# Reading mutations in a minibinder against an LTXXQ motif family protein

The target is an LTXXQ motif family protein from Comamonadaceae, or possibly one domain of it.

Target sequence: MKFRPRIARGLLALFGGTLLLGSLTACAGRHGWHEAGADGGAMRAHMVERIGRKLDLDADQRQRLDTLAAQLQRQRQAVRGDTADARAPWRALFAGPTFDQAAATRLVEEKTAAVRSGSPEVIAALADFYDHLRPAQQQQVRDFIERRGGRWSRHG

Starting minibinder, 65 residues: GREELIRAIGITQLDAGIAAIFYDILADGDDPEDEGGQAFLAELKETTEEYEDTIALLTAHLRSQ

Computed backbone of the complex, before any changes:
């Protein structure tokens, strides 16, 4: 388990406890739906309900979808960082008269580490969700994948 | 190293793919006047684009190795 300091872990635990009161998360609309928290959890639950209706998921399958969606949300936040504008670090590389190679290297290292640290949980959650679908539901997923991936006669 | 970068690209492609599948499921039979549904589609589209930007960055770095 990678973590910067043990102090940060302890602070996360205390911060998480205080968020259960909901008063600080009442301003969750301040960042839209990108934050992990009560509002982000409610948004995720609503998305899971809509997908669940489309795929005819039962309660157990919806819970597994929620776990996958939660892991994806955490991974996105880790890769994105604490920013309102995900493109700002990219634009900063071109802000001056020369390409900022030092900042680019740091950005690559940060993105690589973030993606790698969350990948086992995402893969496991995806497998857990997909493997518990009925054959007809698995076929629906495959059909959506084939549609997006470009049919053999058309690509794009 | 190089191997680590290749793995990161692959994982990011997987993440982008999952977001795109969610988008396609939600968009199927979509009502353009359903603002709740449209918000989810916009969120997933933004997510996919962010991952595509990350893929482009990591791929460019890999090629410079």
């Amino acid at each position: 388990m990678k973590f910067r300091p043990r102090i940060a872990r302890g602070l996360l635990a205390l911060f998480g406890g205080t968020l259960l009161l909901g008063s600080l998360t009442a301003c969750a609309g301040r960042h839209g739906w990108h934050e992990a928290g009560a509002d982000g959890g409610a948004m995720r639950a609503h998305m899971v309900e809509r997908i669940g209706r489309k795929l005819d998921l039962d309660a157990d399958q919806r819970q597994r979808l929620d776990t996958l969606a939660a892991q994806l949300q955490r991974q996105r936040q880790a890769v994105r960082g604490d920013t309102a504008d995900a493109r700002a670090p990219w634009r900063a590389l071109f802000a001056g008269p020369t390409f900022d190679q030092a900042a680019a290297t740091r950005l690559v290292e940060e993105k690589t580490a973030a993606v790698r640290s969350g990948s086992p949980e995402v893969i496991a959650a995806l497998a857990d969700f997909y493997d518990h679908l009925r054959p007809a539901q698995q076929q629906q997923v495959r059909d959506f994948i084939e549609r997006r991936g470009g049919r053999w006669s058309r690509h794009g | 190293g190089r191997e680590e970068l290749i793995r990161a690209i692959g994982i990011t492609q997987l993440d982008a793919g999952i977001a795109a599948i969610f988008y396609d499921i939600l968009a199927d039979g979509d009502d353009p006047e359903d603002e709740g549904g449209q918000a989810f589609l916009a969120e997933l589209k933004e997510t996919t684009e962010e991952y595509e930007d990350t893929i482009a960055l990591l791929t460019a770095h890999l090629r410079s190795q």

The binder lays two helices across a mostly helical site. Its first helix meets a hydrophobic patch that includes target Ile51, Leu65, Leu68 and Leu72, while its second runs past target Arg50, Arg76, Arg80 and Arg87 toward Trp90 and Val108.

All structures and outcomes here are computed predictions, and real binding may differ. Each design mutates the best sequence so far, called the incumbent, and a mutation is carried forward only if it improves on it.

## His61Gln

His61Gln is predicted to be harmless. Near the end of the binder's second helix, either side chain rests against target Val108, so the histidine ring appears dispensable. The starting design remains the incumbent.

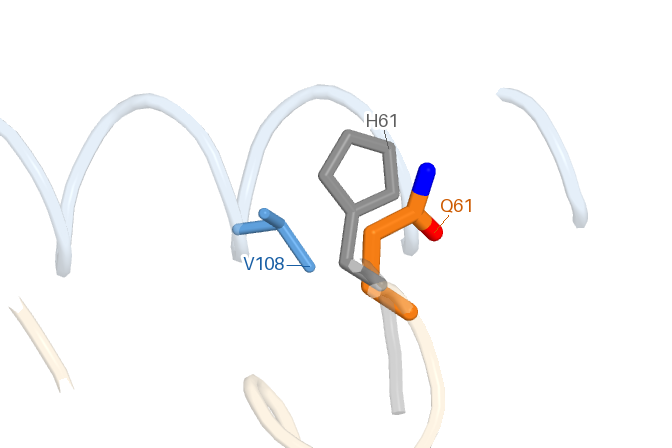
His61Gln beside target Val108, with the old side chain gray, the new one orange and target residues blue. These views use one predicted model apiece and draw its polar contacts as dashes; the text counts only contacts that most of the models share.

## Phe22Asp

The prediction for Phe22Asp is severely harmful. The phenylalanine, on the first helix, nestles among target Ile51, Leu65, Leu68 and Leu72. The mutant cannot be placed reliably, so its contacts are unknown, but a short, charged side chain is probably a poor match for this oily patch.

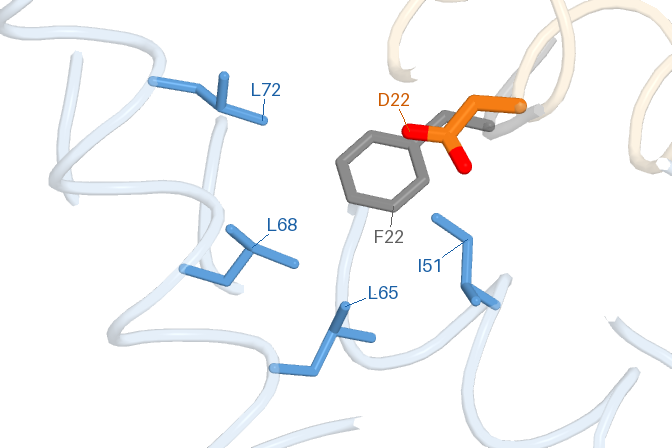
Phe22Asp laid onto the incumbent's pose, with target Ile51, Leu65, Leu68 and Leu72.

## Glu4Gln

Glu4Gln, early in the first helix, is expected to be neutral and is not kept. Glutamate touches target Thr112 and forms a salt bridge with Arg116, whereas glutamine only leans on that arginine. This charge pair seems to contribute little.

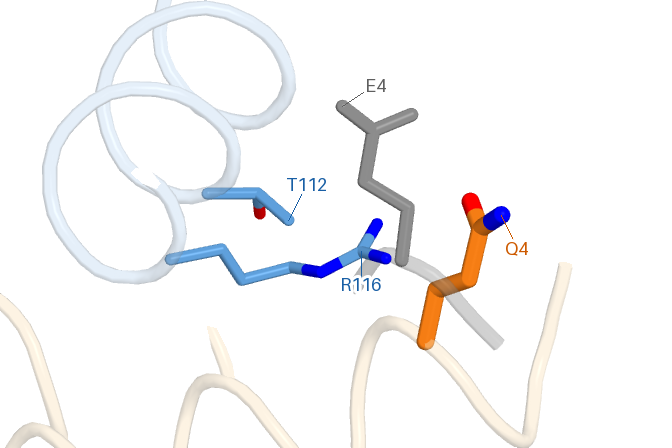
Glu4Gln with target Thr112 and Arg116.

## Phe22Glu

Phe22Glu is predicted to be harmful. The ring's hydrophobic contacts give way to a salt bridge with target Arg76, which loses its bonds to binder Glu43, Thr47 and Glu50. A new salt bridge can apparently be a poor trade when it sacrifices packing and takes a partner from other residues.

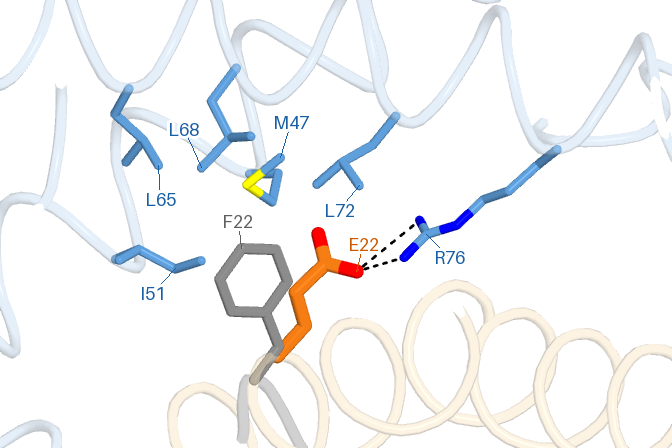
Phe22Glu with target Ile51, Leu65, Leu68, Leu72 and Arg76.

## Glu50Gln

On the second helix, Glu50Gln comes out as strongly harmful in the prediction. Glutamate pairs with target Arg76 and Arg80 and touches Ala86; glutamine merely rests against Arg80. Since the two side chains are similar in size, the lost charge is the likely cause.

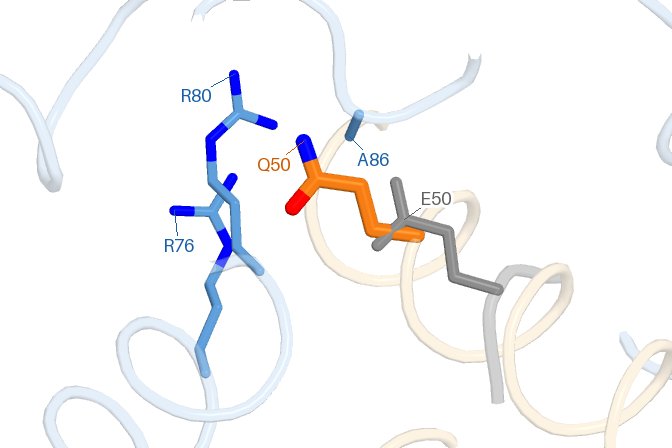
Glu50Gln with target Arg76, Arg80 and Ala86.

## Tyr51Phe

Tyr51Phe is predicted to be helpful, and this design becomes the incumbent. The second-helix tyrosine lies against target Arg76 and hydrogen-bonds to its backbone. Phenylalanine gives up that bond but contacts target Leu72 and Gln75 as well as Arg76.

Binder Asp15, Ile18 and Phe22 also gain contacts with target Leu72, Leu68 and Ala69, respectively. Removing the hydroxyl may let both helices settle more snugly onto the hydrophobic surface.

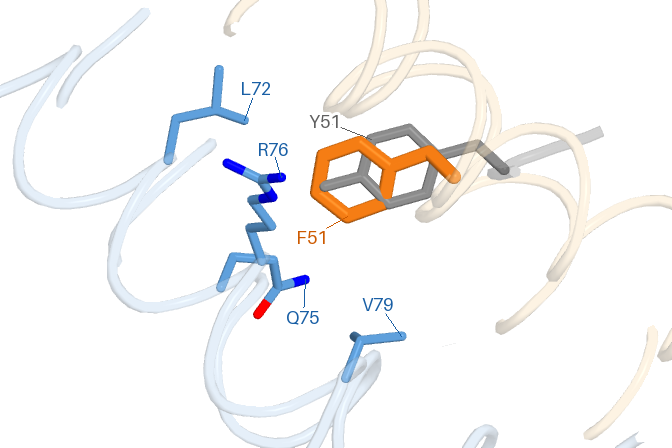
Tyr51Phe with target Leu72, Gln75, Arg76 and Val79.

## Asp15Phe

Asp15Phe is modelled as harmless, leaving the incumbent in place. The first-helix aspartate touches target Leu72 and Gln75 and hydrogen-bonds to the latter. Phenylalanine loses the bond while also reaching target Val115, Ser119 and Val122, so the gain and loss may cancel.

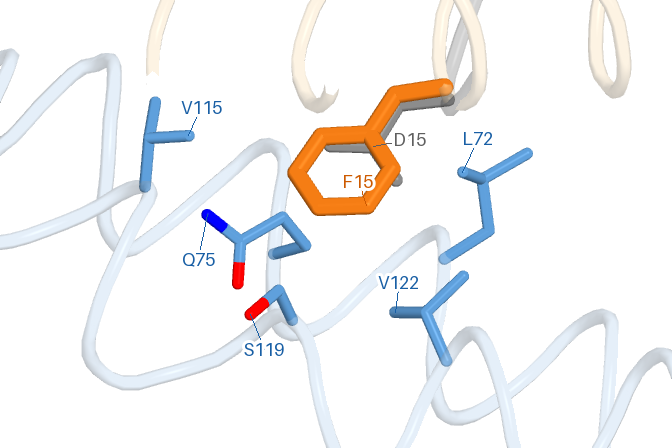
Asp15Phe with target Leu72, Gln75, Val115, Ser119 and Val122.

## Leu58Tyr

A harmful effect is predicted for Leu58Tyr, late in the second helix. Leucine contacts target Val108. Tyrosine keeps this and adds packing and backbone hydrogen bonds with target Lys111 and Thr112. These extra contacts do not explain the decline, though the larger ring may be hard to accommodate.

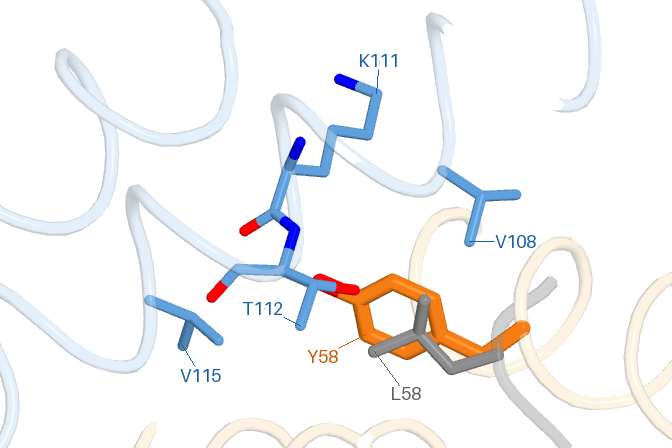
Leu58Tyr with target Val108, Lys111, Thr112 and Val115.

## Gly36Glu

Gly36Glu is expected to be helpful and joins Tyr51Phe in the incumbent. Glycine, early in the second helix, scarcely reaches target Arg50. Glutamate forms a salt bridge with it and a hydrogen bond to target His46. The benefit plausibly comes from matching a basic surface with an acid, and replacing flexible glycine may also steady the helix.

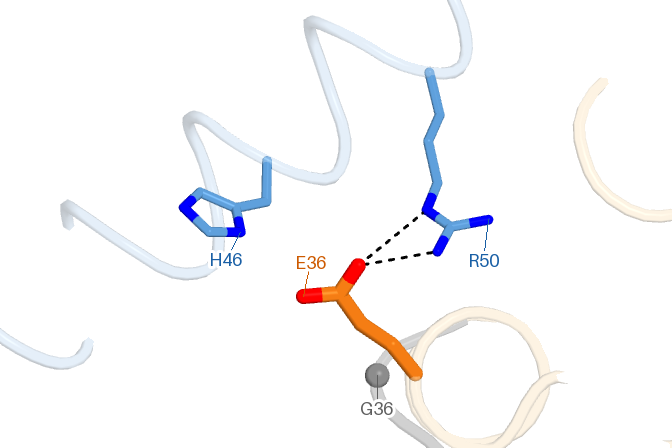
Gly36Glu with target His46 and Arg50.

## Ala8His

Ala8His is predicted to be very harmful. The first-helix alanine sits against target Thr112. Histidine touches target Arg116 too, but binder Asp15 and Leu44 lose contact with target Leu72 and Trp33, respectively. Such distant losses suggest that bulk here nudges the binder out of position.

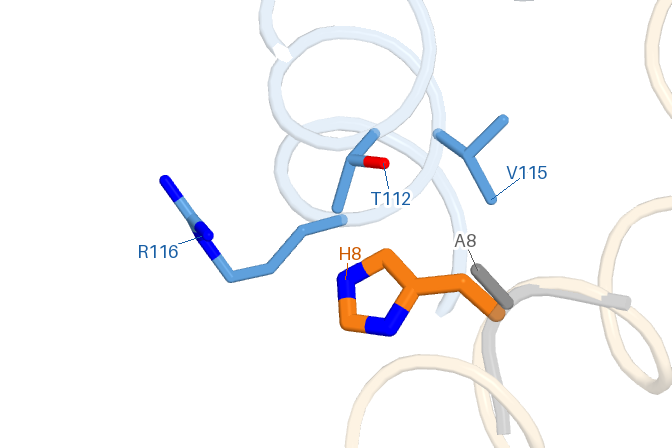
Ala8His with target Thr112, Val115 and Arg116.

## Leu58Gln

With Leu58Gln, the predicted effect is neutral and the incumbent stands. Leucine's contact with target Val108 is exchanged for a hydrogen bond to Thr112. Taken with the tyrosine result, this suggests that size matters more than polarity here.

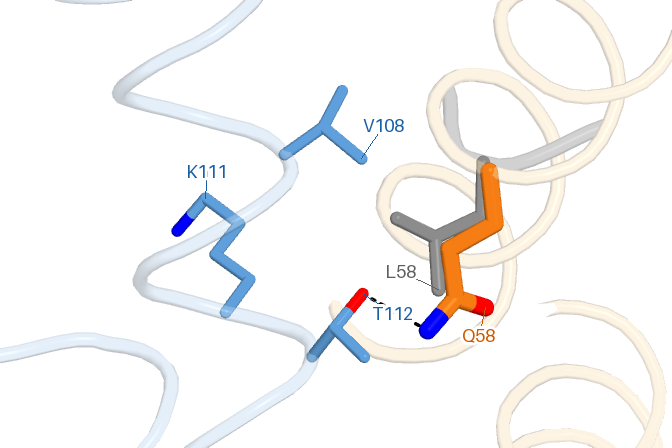
Leu58Gln with target Val108, Lys111 and Thr112.

## Glu50Tyr

Glu50Tyr is computed to be harmful. Tyrosine lies against target Val79, Arg80 and Ala86 and hydrogen-bonds to Lys111 and the Val79 backbone, but the salt bridges to Arg76 and Arg80 are gone. As with glutamine, losing the charge appears costly, and the new contacts do not seem to repay it.

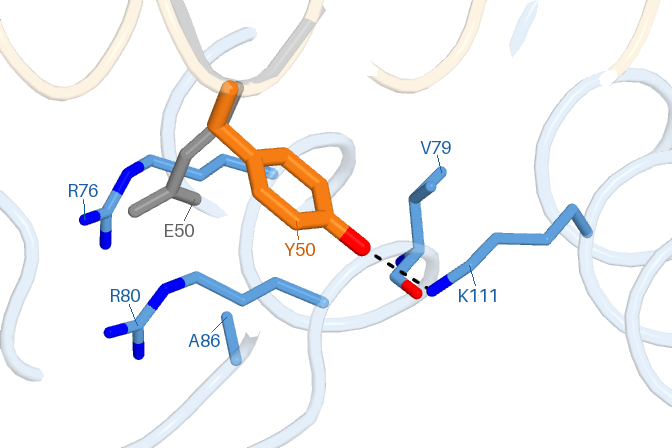
Glu50Tyr with target Arg76, Val79, Arg80, Ala86 and Lys111.

## Asp15Gly

The prediction marks Asp15Gly as harmful. Glycine only grazes target Leu72 and Gln75, giving up aspartate's packing and hydrogen bond. Since phenylalanine is tolerated, this position seems to need a side chain more than a charge, whether to fill space or to support the helix.

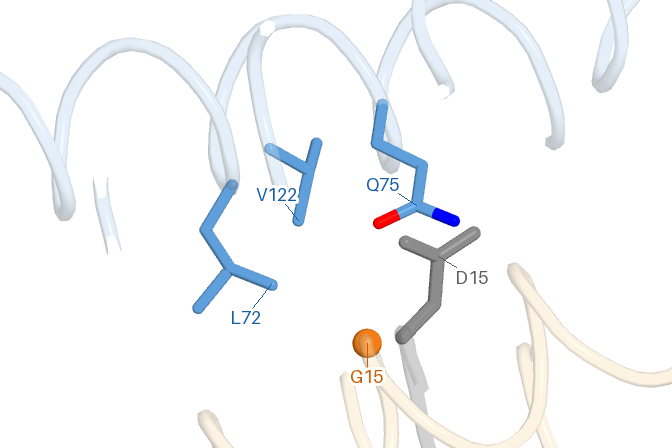
Asp15Gly with target Leu72, Gln75 and Val122.

## Glu46Gln

Glu46Gln is predicted to be harmless and is not carried forward. The second-helix glutamate pairs with target Arg76, while glutamine just brushes Trp33, Arg76 and Arg80. Binder Glu50 also engages that arginine, which may make this bridge redundant.

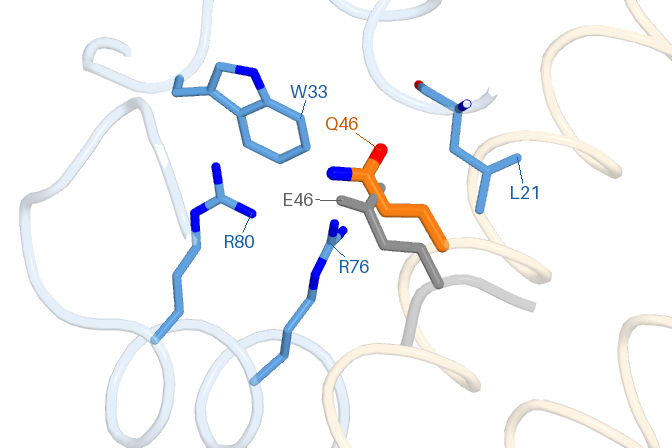
Glu46Gln with target Trp33, Arg76 and Arg80.

## Ile11Glu

A helpful effect is predicted for Ile11Glu, which enters the incumbent alongside Gly36Glu/Tyr51Phe. On the first helix, isoleucine rests on target Val115 and Ser119. Glutamate leaves Val115, forms a salt bridge with target Arg116 and hydrogen-bonds to Ser119, so an acid appears to suit these polar neighbors better. Binder Ala8 now touches target Val115, and binder Arg7 comes close to target Arg116 despite their like charges.

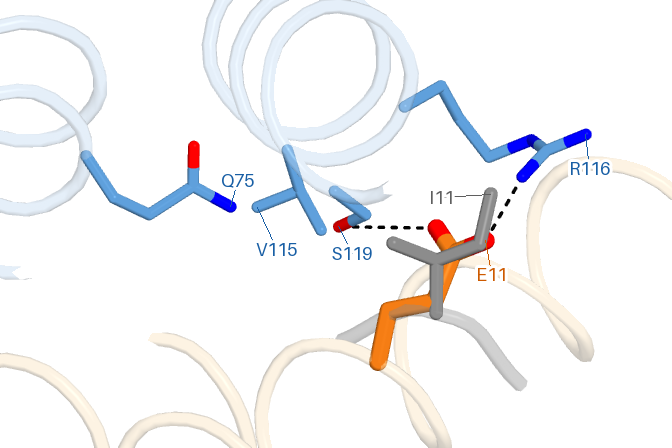
Ile11Glu with target Gln75, Val115, Arg116 and Ser119.

## Arg7Gln

Arg7Gln, on the first helix, is expected to be neutral, so arginine stays. Glutamine still touches target Arg116 and removes the like-charge pairing, but binder Glu4 and Glu46 lose their salt bridges to target Arg116 and Arg76, respectively. Any relief from repulsion may be small or offset.

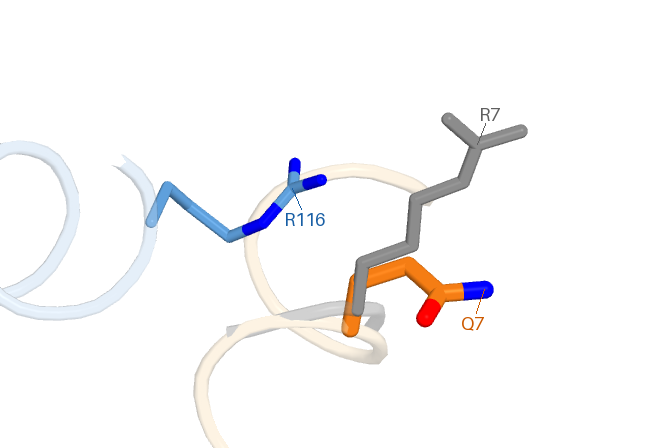
Arg7Gln with target Arg116.

## Asp53Tyr

Asp53Tyr is predicted to be harmless, and the incumbent is unchanged. This second-helix position trades a salt bridge with target Arg87 for packing against target Trp90. The two interactions appear to be of similar worth.

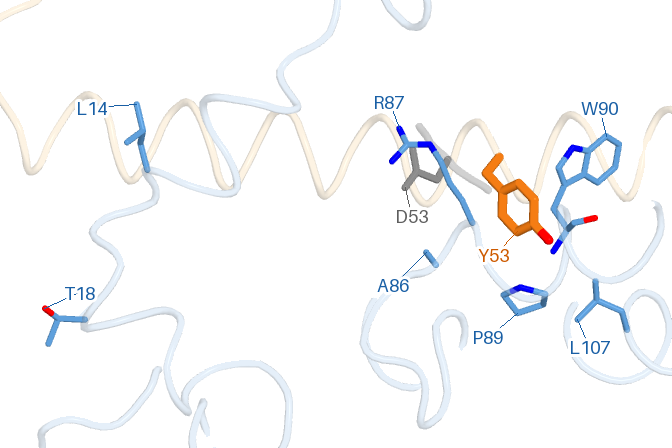
Asp53Tyr with target Ala86, Arg87, Pro89 and Trp90.

## Leu57Trp

The modelled effect of Leu57Trp is neutral, and leucine is retained. From the second helix, it contacts target Trp90, Leu107, Val108 and Lys111. Tryptophan keeps most of these, swapping Lys111 for target Leu93. There seems to be room for a larger hydrophobic group but no reward for it.

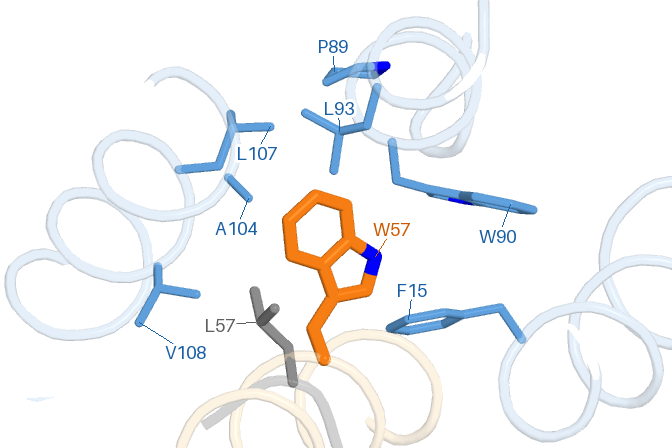
Leu57Trp with target Trp90, Leu93, Leu107 and Val108.

## Ile11Glu/Gly36Glu/Tyr51Phe

The best design overall carries Ile11Glu/Gly36Glu/Tyr51Phe. It is predicted to be far better than the start, and its interface is modelled with confidence.

Final sequence: GREELIRAIGETQLDAGIAAIFYDILADGDDPEDEEGQAFLAELKETTEEFEDTIALLTAHLRSQ

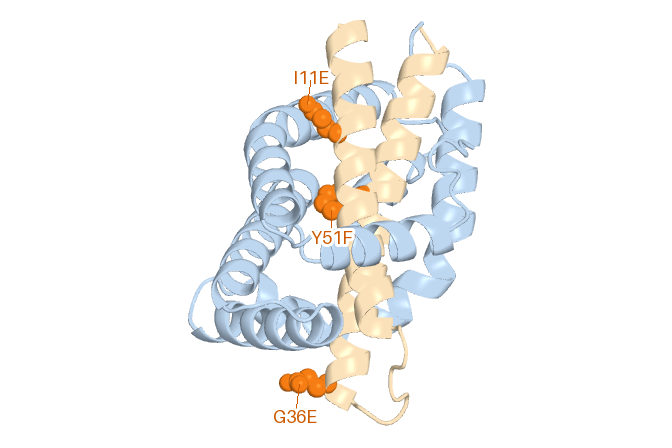
The whole final complex, with the target pale blue, the binder pale orange and the Ile11Glu/Gly36Glu/Tyr51Phe side chains as orange spheres.

## What this target wants from a binder

The predictions favor a hydrophobic center flanked by well-placed acids. At the center, binder Phe22 covers the patch around target Ile51, Leu68 and Leu72, and phenylalanine suits binder position 51 better than tyrosine. Binder Ile18, Ile25, Leu26 and Phe40 extend the modelled packing, though no design tests them.

Around this center, the predictions favor glutamate at binder position 50 for target Arg76 and Arg80, at 36 for target His46 and Arg50, and at 11 for target Arg116 and Ser119. Binder positions 4, 7, 46, 53, 57 and 61 accept the replacements tried without gain.

The changes predicted to be worth avoiding in the binder are an acid at position 22, loss of charge at 50, glycine at 15, and a bulky ring in place of Ala8 or Leu58. Added contacts alone do not ensure a better prediction; size and charge that fit the local surface appear to matter more.